The binder, an antibody Fv, covers a patch of the copper chaperone CopZ from Clostridia that takes in a loop, the adjoining helix and several nearby residues. Every structure and binding outcome here is computed, with no measured affinity behind it.

The target sequence: MEKKLLIEGMSCNHCVNHVRTALTEDIKGVEVREVSLDGKYAIVNMDDSVKEEELKALIEDLGFQLIAIQ

The starting design, numbered sequentially along each chain: VH: QVQLQQSGAELVRPGTSVKISCKASGYKFNYGHIGWVKQRPGHGLEWIGDILPLKGSTNYNEKFKGKATLTADTSSSTAYMQLSSLTSEDSAVYFCATEAFGNVYWGQGTTLTVSS VL: DIQMTQSSSSFSVSLGDRTTITCKASEDIRSTVAWFQQKPGNAPRLLISGASTLATGVPSRFSGSGSGKDYTLSITSLQTEDVATYYCQQQRSDVYTFGGGTKLEIK

At the outset, heavy-chain W47 and D50 and light-chain Y96 surround the target's H14. Heavy-chain K28 forms a salt bridge with the target's D26, as light-chain R30 and R92 do with its D38. Each candidate is compared with the parent, the best design so far.

## Both chains at once

Do heavy-chain Y31R and H33S, with light-chain T32E, hurt or help predicted binding? They hurt badly, and the parent stays. Y31 lay against the target's T21, E25 and D26, H33 against its H14 and N17, and T32 against its L37. The candidate cannot be placed reliably, so its contacts offer no explanation.

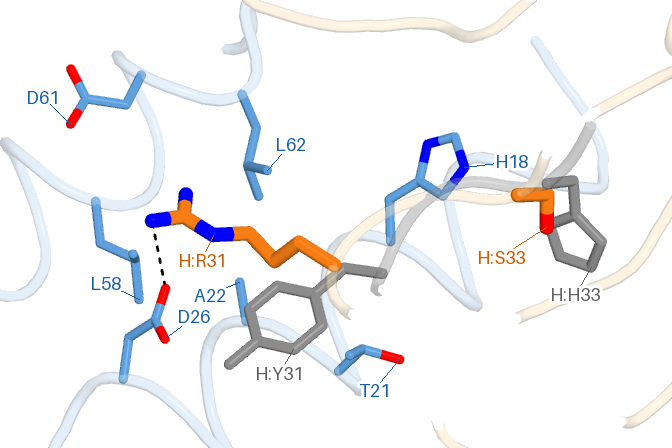
Heavy-chain Y31R and H33S near the target's H18, T21 and D26, with old side chains gray, new ones orange and target residues blue. These views use one predicted model apiece and draw its polar contacts as dashes; only those that persist from model to model count as bonds in the text.

## CDR-H1 and CDR-L3

What happens to predicted affinity with heavy-chain K28F and light-chain D94Y and Y96L? It falls sharply, and again no dependable pose emerges. Phenylalanine cannot reproduce K28's salt bridge, nor leucine the hydrogen bonds from Y96 to the target's H14. Either might matter, as might added bulk at position 94.

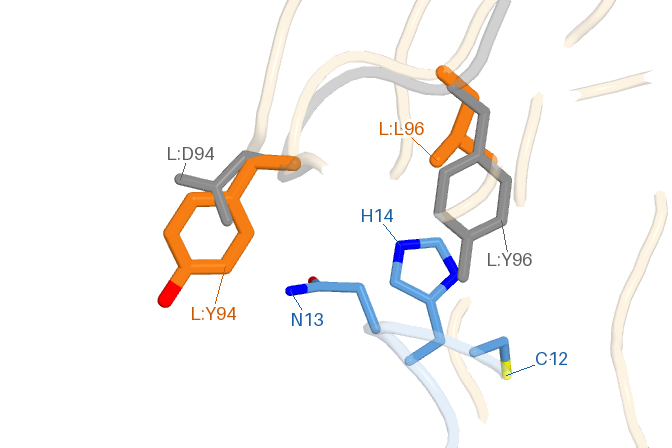
Light-chain Y96L and D94Y, laid onto the parent's pose, beside the target's C12, N13 and H14.

## A leucine isomer

How would you describe the impact of heavy-chain L54I on binding? Negligible, by prediction, so the parent stays. Both side chains, alike in size and hydrophobicity, rest on the target's E25. A new hydrogen bond from heavy-chain H33 to the target's H18 brings no evident benefit.

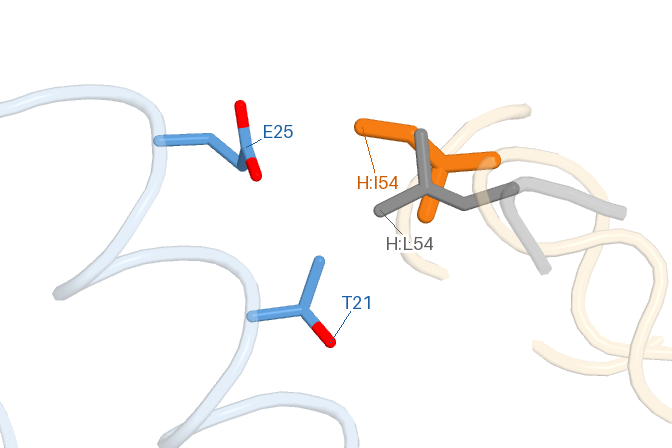
Heavy-chain L54I with the target's T21 and E25.

## Aspartate to histidine

Does heavy-chain D50H hurt or help modelled binding? It hurts greatly and is dropped. Histidine still touches and hydrogen-bonds to the target's H14, but heavy-chain W47 loses its contact there, while heavy-chain F101 gains one with the target's D61. A short carboxylate probably fits beside H14 better than a ring.

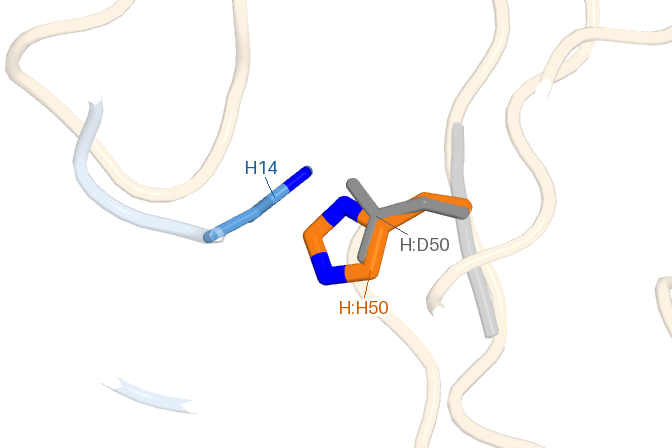
Heavy-chain D50H beside the target's H14.

## A glycine in CDR-H3

What happens to expected affinity when heavy-chain G102D is introduced? It falls, and the parent stays. Glycine only grazes the target's L62 and G63, and aspartate only grazes its G9, G63 and F64. Hydrogen bonds to the target's H14 and H18 appear elsewhere, while light-chain T32 leaves its L37. These shifts do not clearly explain the decline.

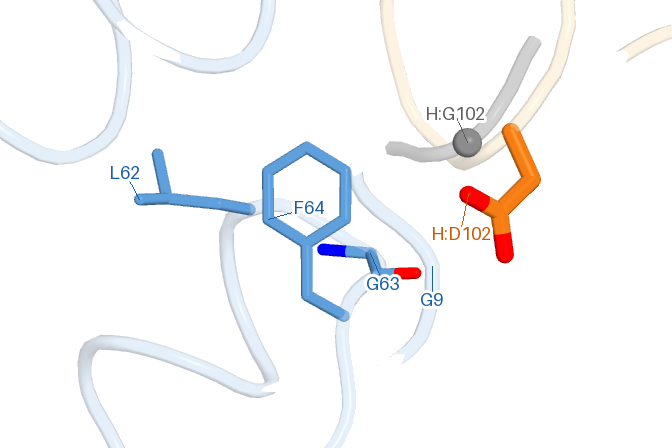
Heavy-chain G102D near the target's G9, L62, G63 and F64.

## Longer charged side chains

What impact do heavy-chain D50E and light-chain S49G and Y96R have on predicted binding? A strongly negative one, so none is kept. E50 and R96 both still hydrogen-bond to the target's H14, and position 49 stays marginal. Yet heavy-chain W47 again loses H14, suggesting that shape matters here as well as hydrogen bonding.

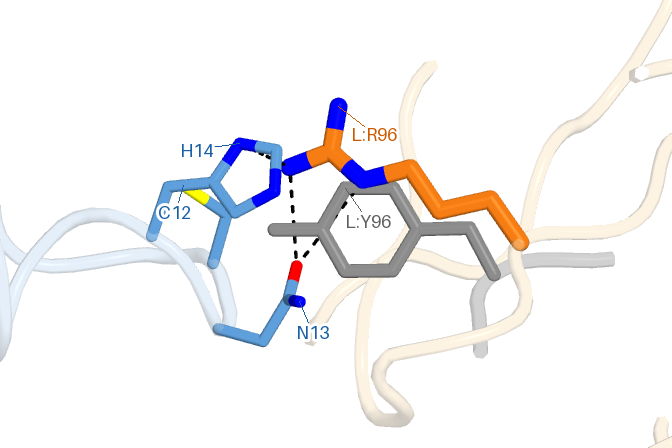
Light-chain Y96R with the target's C12, N13 and H14.

## An added methyl group

Does light-chain S93T hurt or help predicted binding? It helps, and this candidate becomes the parent. Serine and threonine both merely brush the target's N13, and light-chain R92 actually loses a backbone hydrogen bond to it. The contacts leave the gain unexplained, though a branched side chain might steady the loop.

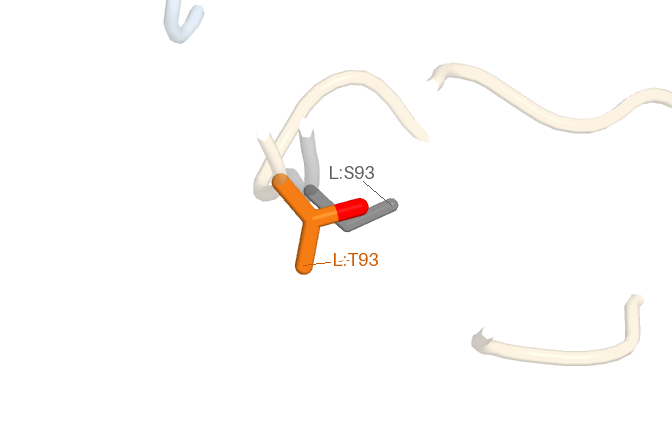
Light-chain S93T, with no target residue close enough to be drawn.

## Rings along CDR-H1

What happens to computed affinity with heavy-chain Y31H, G32Y and H33Y? It rises, and all three carry forward. H31 touches less of the helix than tyrosine did but keeps the hydrogen bond to the target's D26. Y32 rests on the target's H18 and L62, where glycine offered almost nothing. Y33 retains contact with the target's H14 and N17 and adds hydrogen bonds to its N17 and, through backbone, H18. Broader aromatic coverage plausibly helps, though the credit cannot be divided.

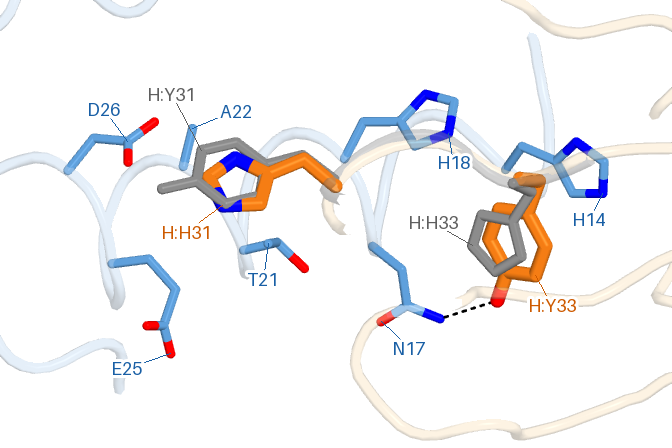
Heavy-chain Y31H and H33Y along the target's H14, N17, H18, T21 and D26.

## Moving aromatic bulk

How would you describe the modelled impact of heavy-chain Y32Q, Y33L and G102F? Strongly negative, so the parent stays. Q32 no longer leans on the target's H18 and scarcely reaches its L62. L33 still meets the target's H14 and H18 but makes no hydrogen bonds. F102, hardly closer to the target than glycine, seems to offer little in return.

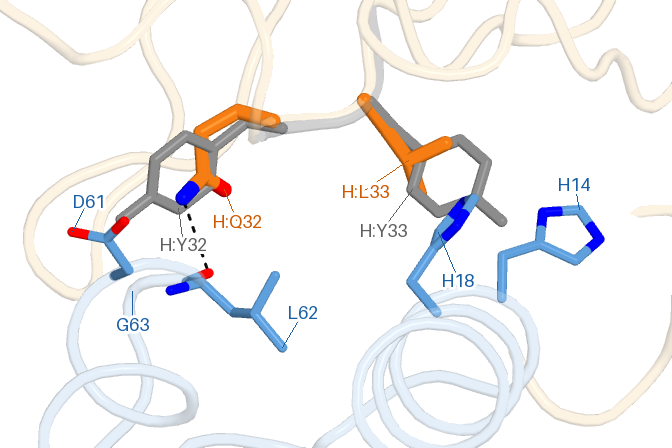
Heavy-chain Y33L and Y32Q near the target's H14, H18 and L62, with the parent laid onto the new pose.

## A hydroxyl and two charges

Do heavy-chain Y33F and E99R, with light-chain D94Q, hurt or help expected binding? They hurt and are discarded. Without the hydroxyl, F33 loses the hydrogen bond to the target's N17. Position 99 trades the target's H14 for its S11 and C12, while position 94 stays peripheral. Heavy-chain W47 also parts from H14, so several causes are possible.

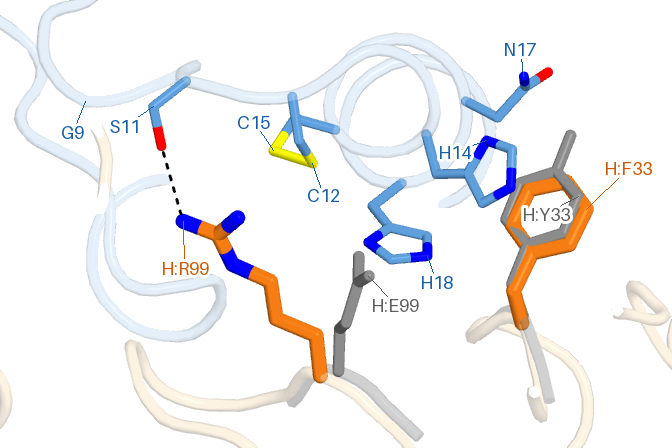
Heavy-chain Y33F and E99R among the target's S11, C12, H14, N17 and H18.

## Glutamines

What happens to predicted affinity with heavy-chain L54Q and light-chain R92Q and Y96Q? It drops steeply, and the parent stays. Q54 adds a hydrogen bond to the target's E25. However, neutral Q92 gives up the salt bridge to the target's D38, and Q96 scarcely reaches its H14, which tyrosine both covered and hydrogen-bonded. Those losses probably outweigh the gain.

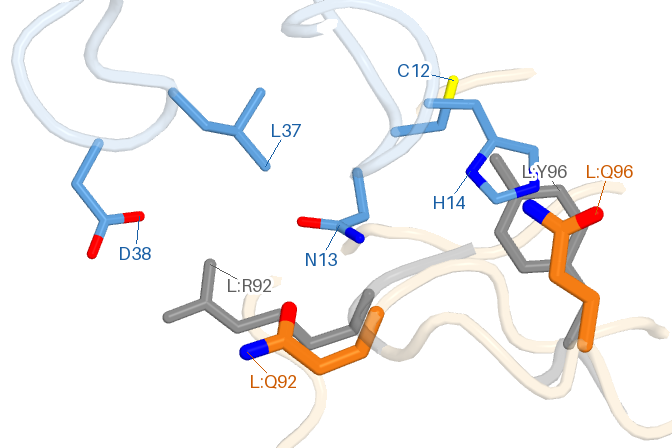
Light-chain Y96Q and R92Q with the target's N13, H14 and D38.

## The edges of the patch

What is the computed impact of heavy-chain Y32I and F101Y with light-chain R30K? Negative, so none is retained. I32 keeps the target's H18 but loses its L62, while Y101 settles against its D61. K30 preserves the salt bridge to the target's D38 without arginine's packing. With heavy-chain W47 also leaving the target's H14, a looser fit may be responsible.

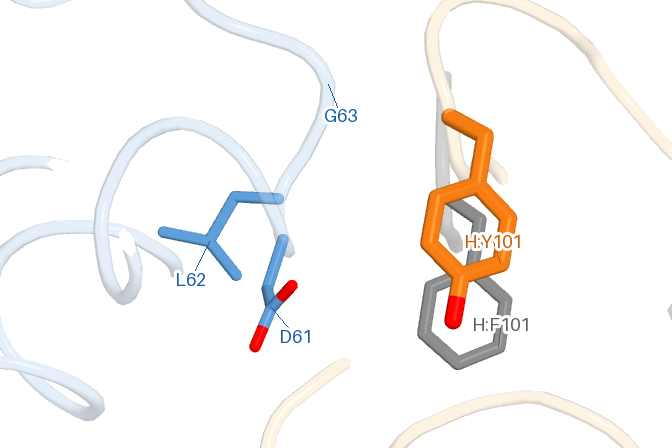
Heavy-chain F101Y beside the target's D61, L62 and G63.

## Hydrophobic side chains

Do heavy-chain L52F, L54I and E99F hurt or help predicted binding? They help, giving a new parent. F52 lies against the target's N17, which leucine only skimmed, and I54 reaches its T21 as well as E25. Where glutamate touched the target's H14, F99 nestles against its C12, H18 and F64, a largely nonpolar setting suited to a ring. Since L54I alone changed little earlier, the phenylalanines are the likelier contributors.

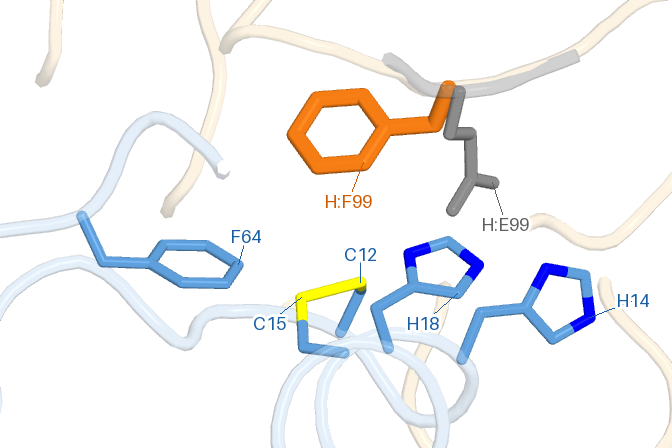
Heavy-chain E99F among the target's C12, H14, H18 and F64.

## Relocating tyrosine

What happens to modelled affinity with heavy-chain Y32G and light-chain T32Y and Y96I? It falls a long way, and the parent stays. Light-chain Y32 extends threonine's contact with the target's S11 to its L37 and hydrogen-bonds to its D38. But heavy-chain G32 gives up the packing on the target's H18 and L62, and light-chain I96 touches its H14 without hydrogen bonding. The new tyrosine apparently cannot replace those removed.

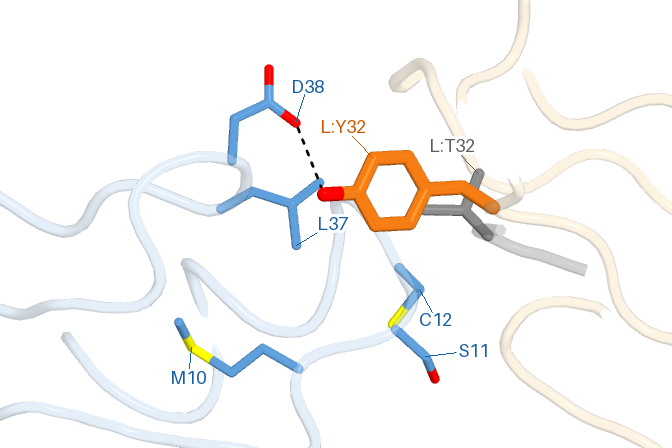
Light-chain T32Y near the target's S11, L37 and D38.

## Smaller side chains

How would you describe the predicted impact of heavy-chain Y32N, Y33H and F52L? Negative, so the parent stays. N32 keeps the target's H18 but loses its L62. H33 preserves tyrosine's hydrogen bonds yet packs only on the target's H14, and L52 falls away from its N17. Reduced coverage of the helix is the likely cost.

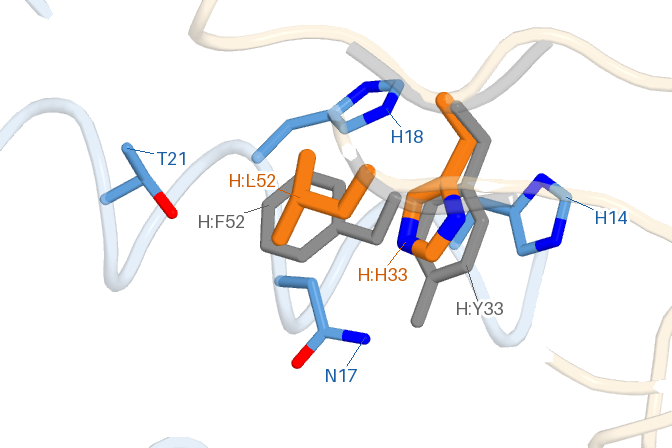
Heavy-chain Y33H and F52L with the target's H14, N17, H18 and T21.

## What the target asks of a binder

The best design carries light-chain S93T and heavy-chain Y31H, G32Y, H33Y, L52F, L54I and E99F. It has a confidently modelled interface and is predicted to bind far better than the start.

Its sequence: VH: QVQLQQSGAELVRPGTSVKISCKASGYKFNHYYIGWVKQRPGHGLEWIGDIFPIKGSTNYNEKFKGKATLTADTSSSTAYMQLSSLTSEDSAVYFCATFAFGNVYWGQGTTLTVSS VL: DIQMTQSSSSFSVSLGDRTTITCKASEDIRSTVAWFQQKPGNAPRLLISGASTLATGVPSRFSGSGSGKDYTLSITSLQTEDVATYYCQQQRTDVYTFGGGTKLEIK

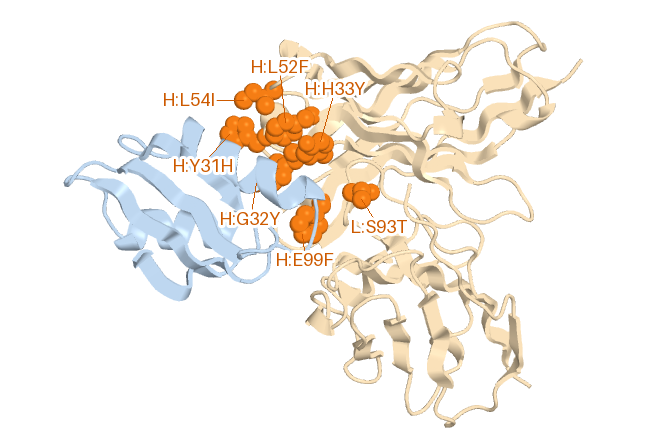
The final complex, with the target pale blue, the binder pale orange and side chains that differ from the start as orange spheres.

The predictions favor enclosing the target's H14 with heavy-chain W47, a short carboxylate at heavy-chain 50 and tyrosine at light-chain 96. Along the target's N17 and H18 and toward its C12, L62 and F64, they favor aromatic side chains: tyrosines at heavy-chain 32 and 33 and phenylalanines at 52 and 99. The acidic edges are met by heavy-chain K28 and H31 at the target's D26, and by light-chain R30 and R92 at its D38. Threonine is preferred at light-chain 93, and either leucine or isoleucine serves at heavy-chain 54.

The predictions argue against enlarging heavy-chain D50 or G102, replacing light-chain Y96, shrinking the CDR-H1 tyrosines or giving up the salt bridges. Most of these warnings come from grouped substitutions, and only D50H and G102D fall short on their own.